# Editing a nanobody against a hemerythrin domain-containing protein

The surface this nanobody covers is mostly helical, with prolines, small residues and exposed hydrophobic side chains lying among polar and charged ones. It belongs to a hemerythrin domain-containing protein from Betaproteobacteria, and the sequence shown may be a single domain of that protein. Nothing here has been assayed: all structures and all effects on binding are model predictions.

Target sequence: MKRSFPLIQLSREHHTALVLAKRAGTCVGDAAASAALLSRINSEYAPDLLAHFATEERELPGVVAPIAPSLILRLFNEHSQLRAFLARIHAGDVTALQPFGELLAAHVRFEERELFPCFETTSNN

Starting nanobody: QVKLEESGGGSVQTGGSLRLTCAASGRTSSIIFMGWFRQAPGKEREFVSGIIWSDGDTGYADSVKGRFTISRDNAKNTVDLQMNSLKPEDTAIYYCAAIVPIISRGTPKGYFYWGQGTQVTVSS

The two are predicted to dock like this:
Amino acid sequence: MKRSFPLIQLSREHHTALVLAKRAGTCVGDAAASAALLSRINSEYAPDLLAHFATEERELPGVVAPIAPSLILRLFNEHSQLRAFLARIHAGDVTALQPFGELLAAHVRFEERELFPCFETTSNN
Amino acid sequence: QVKLEESGGGSVQTGGSLRLTCAASGRTSSIIFMGWFRQAPGKEREFVSGIIWSDGDTGYADSVKGRFTISRDNAKNTVDLQMNSLKPEDTAIYYCAAIVPIISRGTPKGYFYWGQGTQVTVSS
Repeated sequence: MKRSFPLIQLSREHHTALVLAKRAGTCVGDAAASAALLSRINSEYAPDLLAHFATEERELPGVVAPIAPSLILRLFNEHSQLRAFLARIHAGDVTALQPFGELLAAHVRFEERELFPCFETTSNN
Repeated sequence: QVKLEESGGGSVQTGGSLRLTCAASGRTSSIIFMGWFRQAPGKEREFVSGIIWSDGDTGYADSVKGRFTISRDNAKNTVDLQMNSLKPEDTAIYYCAAIVPIISRGTPKGYFYWGQGTQVTVSS
């Protein structure tokens, strides 16, 4: 899917998020892999993800809410859940990795399939 | 323009309750969304709760689910946040927010409006 500004950068960041989500699911039952991934999330991925969420919350509601306000409420709800998982991961809770990865993948799909197309249709008119 | 004014903040002990009210004035005829965000010292502003004006659908941050309830009064253009079972972690400045469309060239565009904030302090 080709995106226009400002979605191009957000959509590129979604690729990294999907790779992370897959890794969070595949380290189940592997204590060393889980600890390594948790450490990498805390030092590298979490700051970028939090900035990603903040950018979406700043840039998308004004364009999308007049047409589909339920998508914006879902954006806030799912971002809140993802932030809660990141807080558990920050505290060292490896059991948060699998549900975090699952929600992150589903959230990226929501944004790419529903939210971003709504944004592009509205803003291009 | 739209103006948002918060009220009801204050200090309570852990386990206490507070009720925040946000009143919208000005060009309010087509409010899309109203809700609450909060900012604790040294932290980023975070979503707390919101309500979609057209159908009354609500959302809550995980940290407040089951403890906070958002409600609205369409006639007064107000939204209330009932905060029960308060914890020290709920200490923050609470900001009312609204998304309101503005039609300047026949095309509606939603704009975020923010109140000045009201302090909520929860002591142990």

Residues are numbered sequentially along each chain, without an antibody numbering scheme. At the start, the binder's three variable loops, CDR1, CDR2 and CDR3, lie along the target from Pro61 to Leu73, while framework residues Phe37 and Phe47 rest on target Phe76. Each candidate is built from and compared with the best design so far, called the parent.

## Candidate 1

The binder receives leucine in place of Thr58, in CDR2, and valine in place of Phe112, in CDR3. Their predicted effect is to improve target engagement relative to the parent.

Leu58, like the threonine, only grazes target Leu73. Phe112 lay against target Pro61 and Phe76, whereas the smaller valine just reaches Gly62. Elsewhere, binder Phe33 now meets Phe76, Glu44 meets Ala54 and Ile99 meets Pro61, while Ile52 leaves Ser70 and Tyr60 loses its backbone hydrogen bond to Asn77. Removing the ring may let its neighbours settle closer, but neither edit can be credited alone. Both are carried forward.

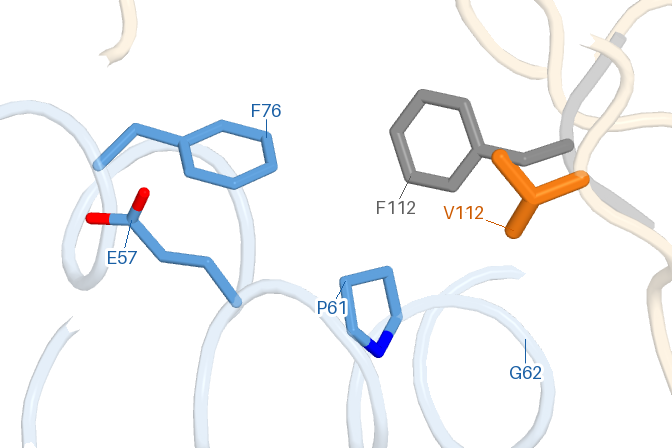
Valine in place of binder Phe112, near target Glu57, Pro61, Gly62 and Phe76, with the old side chain gray, the new one orange and target residues blue. In every panel, a dashed line is a polar contact in that particular model; the text goes by what most predictions agree on, which may be fewer bonds.

## Candidate 2

This candidate has threonine in place of Leu58 and leucine in place of Ile99, in CDR3. Its predicted affinity for the target falls sharply.

In the parent, Ile99 sits against target Pro61 and Ala65, and Leu58 is peripheral. The variant cannot be placed on the target with confidence, so there are no new contacts to inspect. Leucine branches farther from the backbone than isoleucine and may fit differently, but the edit at position 58 could also be responsible. The parent stays.

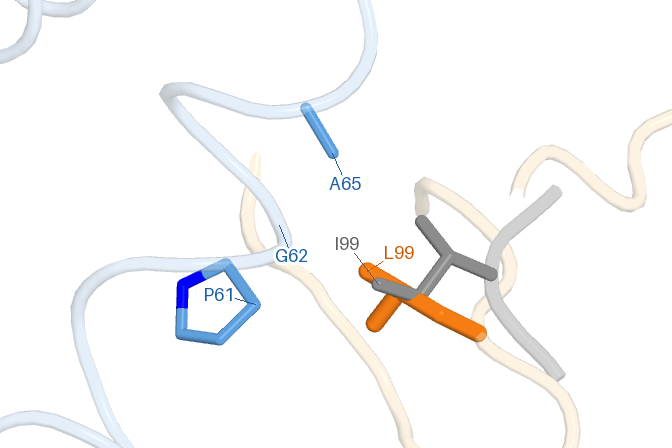
Leucine in place of binder Ile99, with target Pro61, Gly62 and Ala65.

## Candidate 3

With valine in place of Ile99, the binder is predicted to be far weaker than the parent.

Again no reliable binding arrangement emerges. Valine keeps isoleucine's branching but is one carbon shorter. With a short valine also at position 112, there may be too little hydrophobic surface left to cover target Pro61. The edit is set aside.

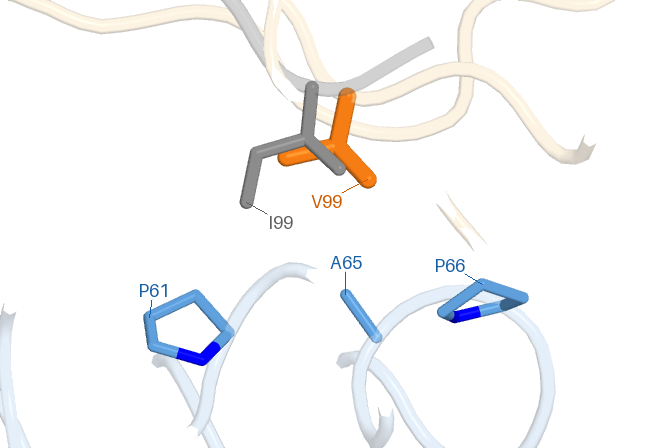
Valine in place of binder Ile99, with target Pro61, Ala65 and Pro66.

## Candidate 4

Applied to the parent, phenylalanine in place of Gly59, in CDR2, strongly disfavors binding in the model.

The glycine makes only glancing contact with target Leu73 and Asn77, and the variant's position on the target is uncertain. A light contact need not mean spare room: the two backbones may pass too closely to admit a ring. Gly59 is kept.

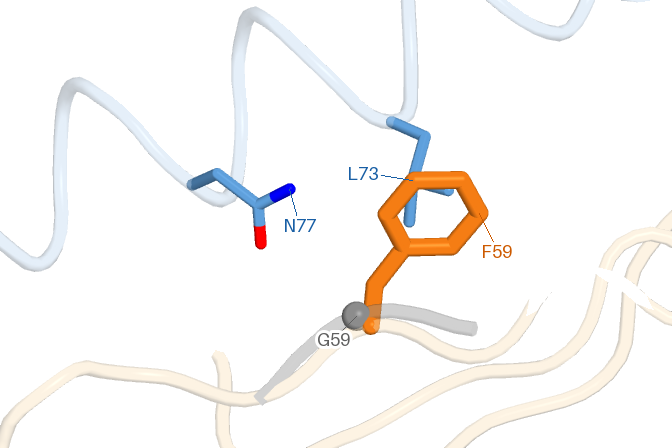
Phenylalanine in place of binder Gly59, overlaid on the parent's pose beside target Leu73 and Asn77.

## Candidate 5

The computed effect of methionine in place of Val112 is better engagement of the target.

Where valine only brushed target Gly62, methionine packs against Pro61. Its long, flexible, nonpolar chain plausibly reaches the proline ring without the rigid bulk of the original phenylalanine. This candidate becomes the parent.

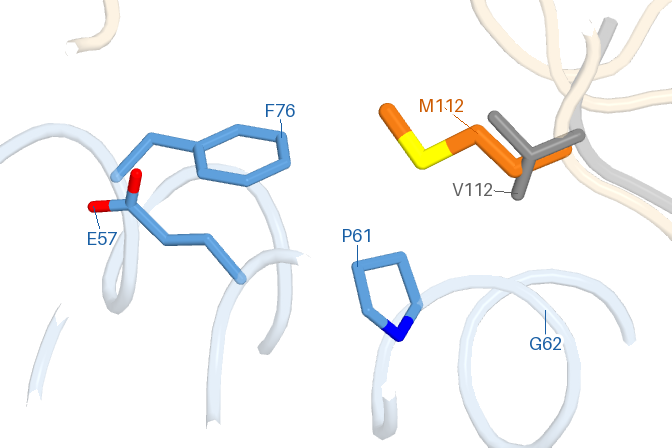
Methionine in place of binder Val112, with target Glu57, Pro61, Gly62 and Phe76.

## Candidate 6

Valine in place of Ile99 is now tried on the parent carrying Met112. This variant's predicted affinity increases.

Isoleucine contacted target Pro61 and Ala65; valine contacts Pro61 and Gly62. In the framework, binder Phe37 gains packing against target Glu57, and the backbone of Phe47 forms a hydrogen bond to that glutamate.

The same edit was strongly unfavorable in candidate 3, which differs only at position 112. A reasonable inference is that, once methionine covers Pro61, a shorter residue at 99 lets the binder sit more snugly. Side chains that share a target patch have to be judged together. Val99 is carried forward.

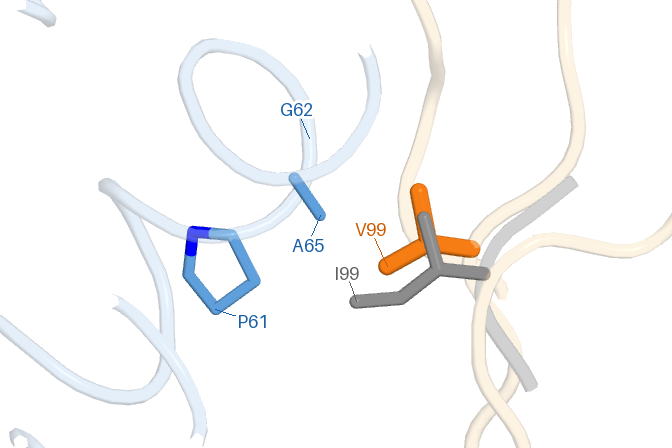
Valine in place of binder Ile99, with target Pro61, Gly62 and Ala65.

## Candidate 7

With tyrosine in place of Ile32, in CDR1, modelled binding is about level with the parent's.

Isoleucine touches target Ala65 and Pro66. Tyrosine keeps only Pro66, and binder Phe37 loses its contact with Glu57. Aromatic rings pair well with proline, which may offset these losses. With no clear gain, Ile32 remains.

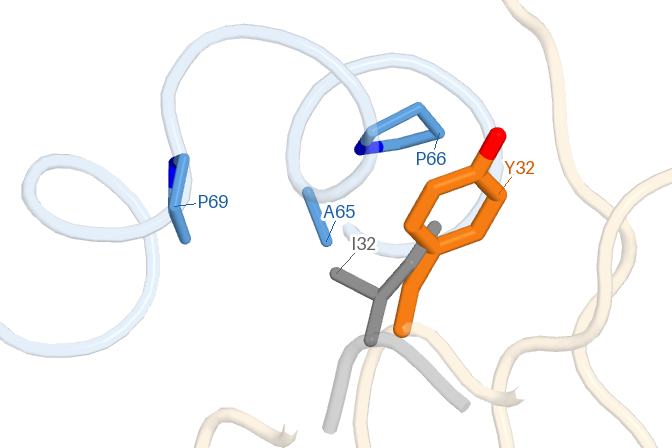
Tyrosine in place of binder Ile32, with target Ala65, Pro66 and Pro69.

## Candidate 8

Introducing proline in place of Val99 is predicted to disfavor binding strongly.

Proline still meets target Pro61 but exchanges Gly62 for Ala65, and the binder shifts on the target. Binder Ile32, Phe33 and Ile52 gain contacts with Pro69, Leu73 and Ser70, respectively, while Phe37 leaves Glu57 and Glu44 leaves Leu50 and Ala51. Proline restricts the backbone and lacks an amide hydrogen, so it may distort the base of CDR3 and tip the framework away. The parent is unchanged.

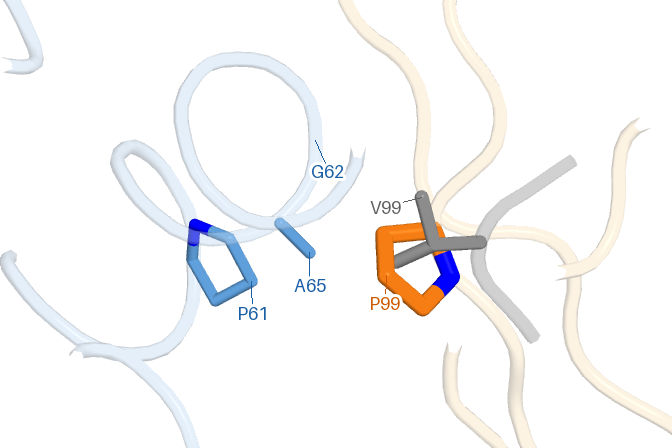
Proline in place of binder Val99, with target Pro61, Gly62 and Ala65.

## Candidate 9

Tyrosine in place of Asp57, in CDR2, reduces predicted engagement relative to the parent.

The aspartate scarcely reaches target Leu73, whereas tyrosine packs against it. A ring on a leucine looks chemically attractive, and the contacts do not explain the decline. Asp57 is retained.

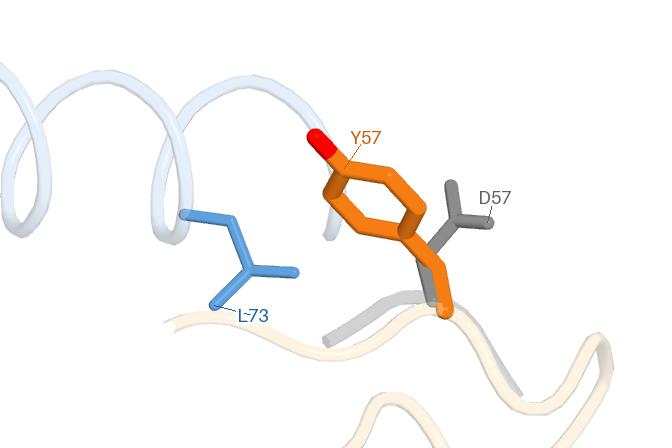
Tyrosine in place of binder Asp57, with target Leu73.

## Candidate 10

CDR3 receives methionine in place of Pro108 and leucine in place of Gly110. The variant's computed affinity drops steeply.

In the parent, Pro108 rests on target Ile67, and Gly110 forms a backbone-to-backbone hydrogen bond with target Gly62. The variant yields no dependable pose. Losing proline could loosen the loop, and leucine could crowd the close approach of the backbones, but this pair cannot separate those possibilities. Neither edit is kept.

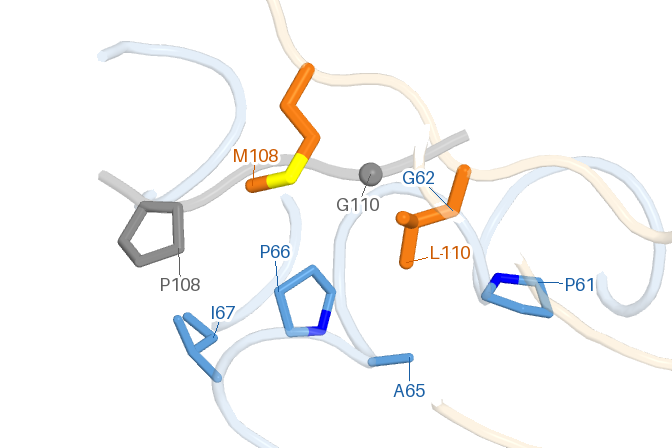
Methionine in place of binder Pro108 and leucine in place of Gly110, with target Pro61, Gly62, Ala65, Pro66 and Ile67.

## Candidate 11

With alanine in place of Gly110, the model shows a large regression from the parent.

The hydrogen bond to target Gly62 survives, and the added methyl group touches Gly62 and Pro66. However, binder Val99 loses Gly62 and Phe37 loses Glu57. Even one methyl appears to act as a wedge, adding local contact while easing other residues off the surface. Glycine stays.

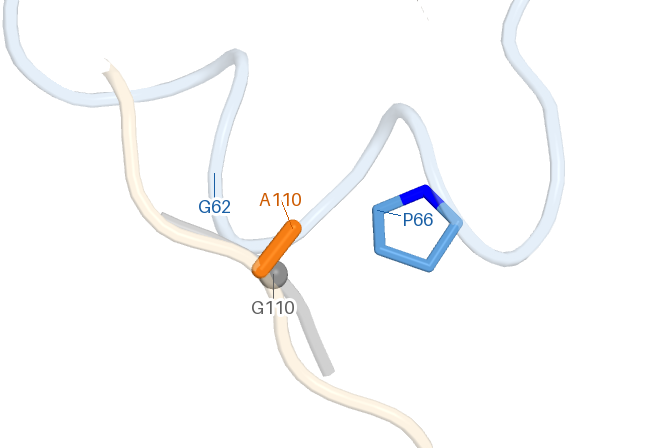
Alanine in place of binder Gly110, with target Gly62 and Pro66.

## Candidate 12

Applied to the parent, lysine in place of Met112 is expected to weaken binding greatly.

Methionine's packing on target Pro61 gives way to a complex that cannot be modelled with confidence. Lysine is similarly long and flexible, so reach alone seems insufficient. Its charged tip probably suits this nonpolar contact poorly, and target Arg58 lies nearby along with Glu57. Met112 is retained.

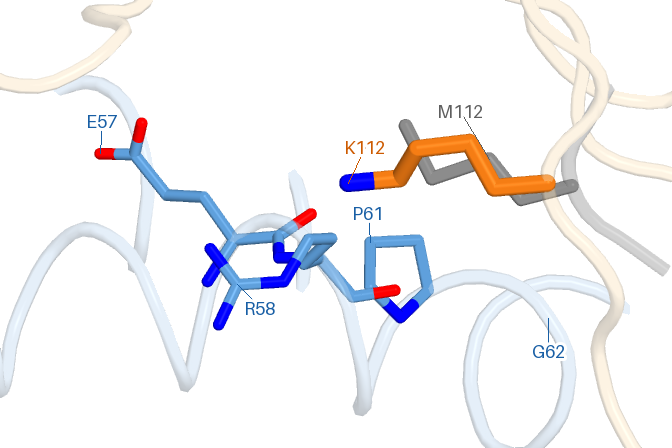
Lysine in place of binder Met112, overlaid on the parent's pose beside target Glu57, Arg58, Pro61 and Gly62.

## Candidate 13

The predicted effect of phenylalanine in place of Gly110 is a severe loss of engagement.

No trustworthy pose remains to show the hydrogen bond with target Gly62. Together with the alanine result, this suggests that the position has no room for a side chain, or needs a backbone conformation that glycine adopts most easily. The parent stands.

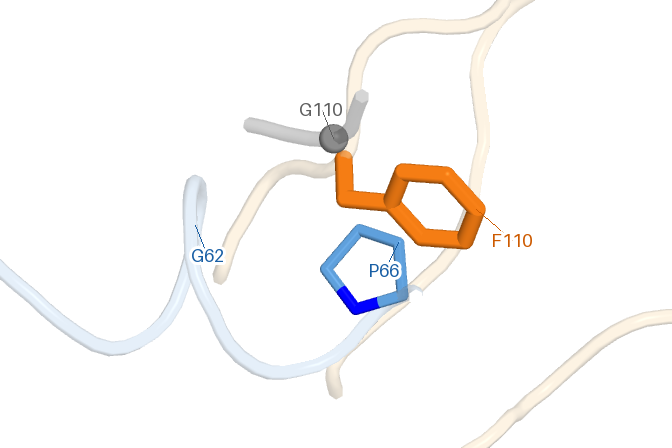
Phenylalanine in place of binder Gly110, with target Gly62 and Pro66.

## Candidate 14

This candidate carries tryptophan in place of Phe33, in CDR1, and glutamate in place of Asp57. Its predicted affinity decreases.

Tryptophan lies against target Phe76 as phenylalanine did, and the longer glutamate now packs on Leu73. The contacts reveal no obvious cause, and either edit could contribute. As in candidate 9, more contact between position 57 and Leu73 comes without an overall benefit. Both edits are dropped.

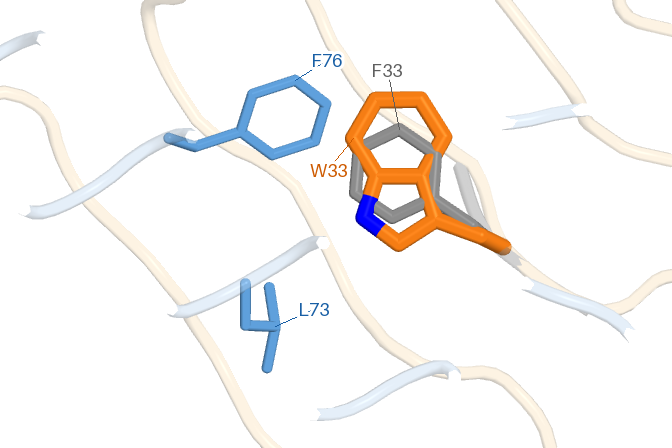
Tryptophan in place of binder Phe33, with target Leu73 and Phe76.

## Candidate 15

With lysine in place of Ile32 and threonine in place of Leu58, the binder falls far behind the parent in predicted binding.

Lysine keeps target Pro66 but loses Ala65, and position 58 still only skims Leu73. Binder Ile52, Val99 and Pro101 gain contacts with Ser70, Ala65 and Pro66, respectively, while Phe37 leaves Glu57 and Glu44 leaves Leu50 and Ala51. These framework losses echo candidate 8. A charge may be unwelcome on the nonpolar patch, but the return to Thr58, also present in candidate 2, could matter too. The parent is kept.

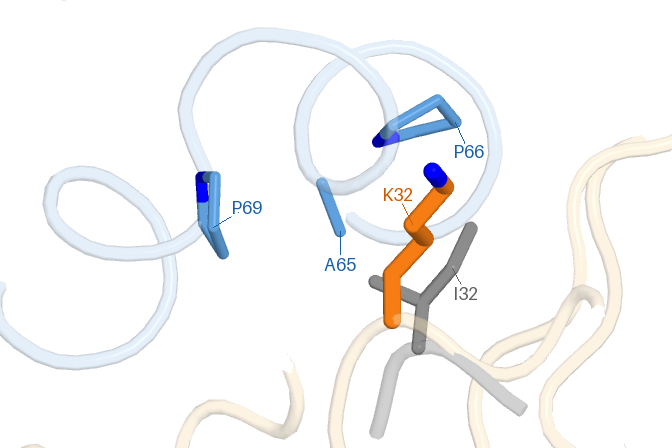
Lysine in place of binder Ile32, with target Ala65, Pro66 and Pro69.

## Candidate 16

Applied to the parent, asparagine in place of Thr107, in CDR3, is roughly neutral for predicted binding.

Threonine packs on target Ile67 and Thr122 and hydrogen-bonds to Asn125. Asparagine keeps Thr122, gives up the other contacts and bonds to the backbone of Thr121. One polar interaction seems to substitute for another near the end of the target chain. Thr107 remains.

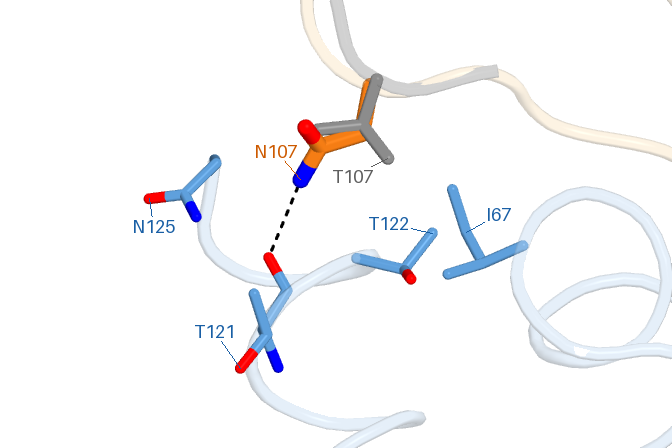
Asparagine in place of binder Thr107, with target Ile67, Thr121, Thr122 and Asn125.

## What the target asks of a binder

The best design is candidate 6, which differs from the start by Leu58, Val99 and Met112. It is predicted to bind far better than the starting nanobody, and its interface is modelled with confidence.

Final nanobody: QVKLEESGGGSVQTGGSLRLTCAASGRTSSIIFMGWFRQAPGKEREFVSGIIWSDGDLGYADSVKGRFTISRDNAKNTVDLQMNSLKPEDTAIYYCAAVVPIISRGTPKGYMYWGQGTQVTVSS

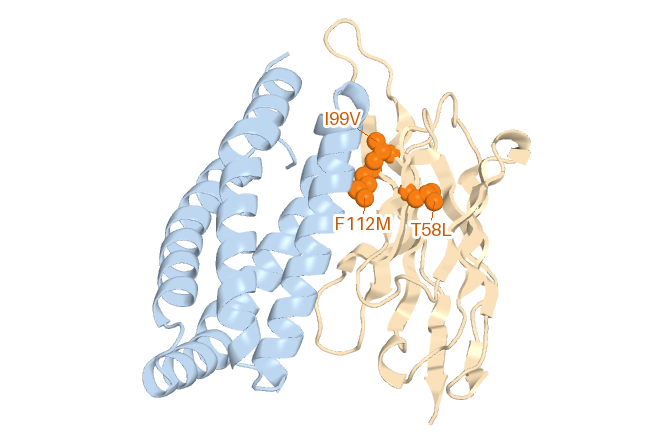
The final complex, with the target pale blue, the binder pale orange and side chains that differ from the start shown as orange spheres.

The predictions favor a close, nonpolar fit around target Pro61 and Gly62. Binder position 112 does best with flexible, uncharged methionine, and position 99 with compact valine, provided that methionine is present. Position 110 favors glycine, its backbone bonded to Gly62.

Around this centre, binder Phe33, Phe37 and Phe47 gather on target Phe76, and Ile52 covers Pro69 and Leu73. Position 32 accepts isoleucine or tyrosine against Pro66, and position 107 accepts polar threonine or asparagine. The framework adds contacts from Phe37 and Phe47 to Glu57, Glu44 to Leu50, Ala51 and Ala54, and Asp62 to Ser80, plus a salt bridge from Glu46 to Arg83. These framework residues were never edited, so their preferences are untested. Leu58 is worth keeping, although its contribution was never isolated.

The predictions argue against a side chain at 110, a bulky ring at 59, proline at 99, lysine at 112 and, less firmly, larger residues at 57. Above all, they favor keeping CDR3 and the framework seated together over adding any single contact.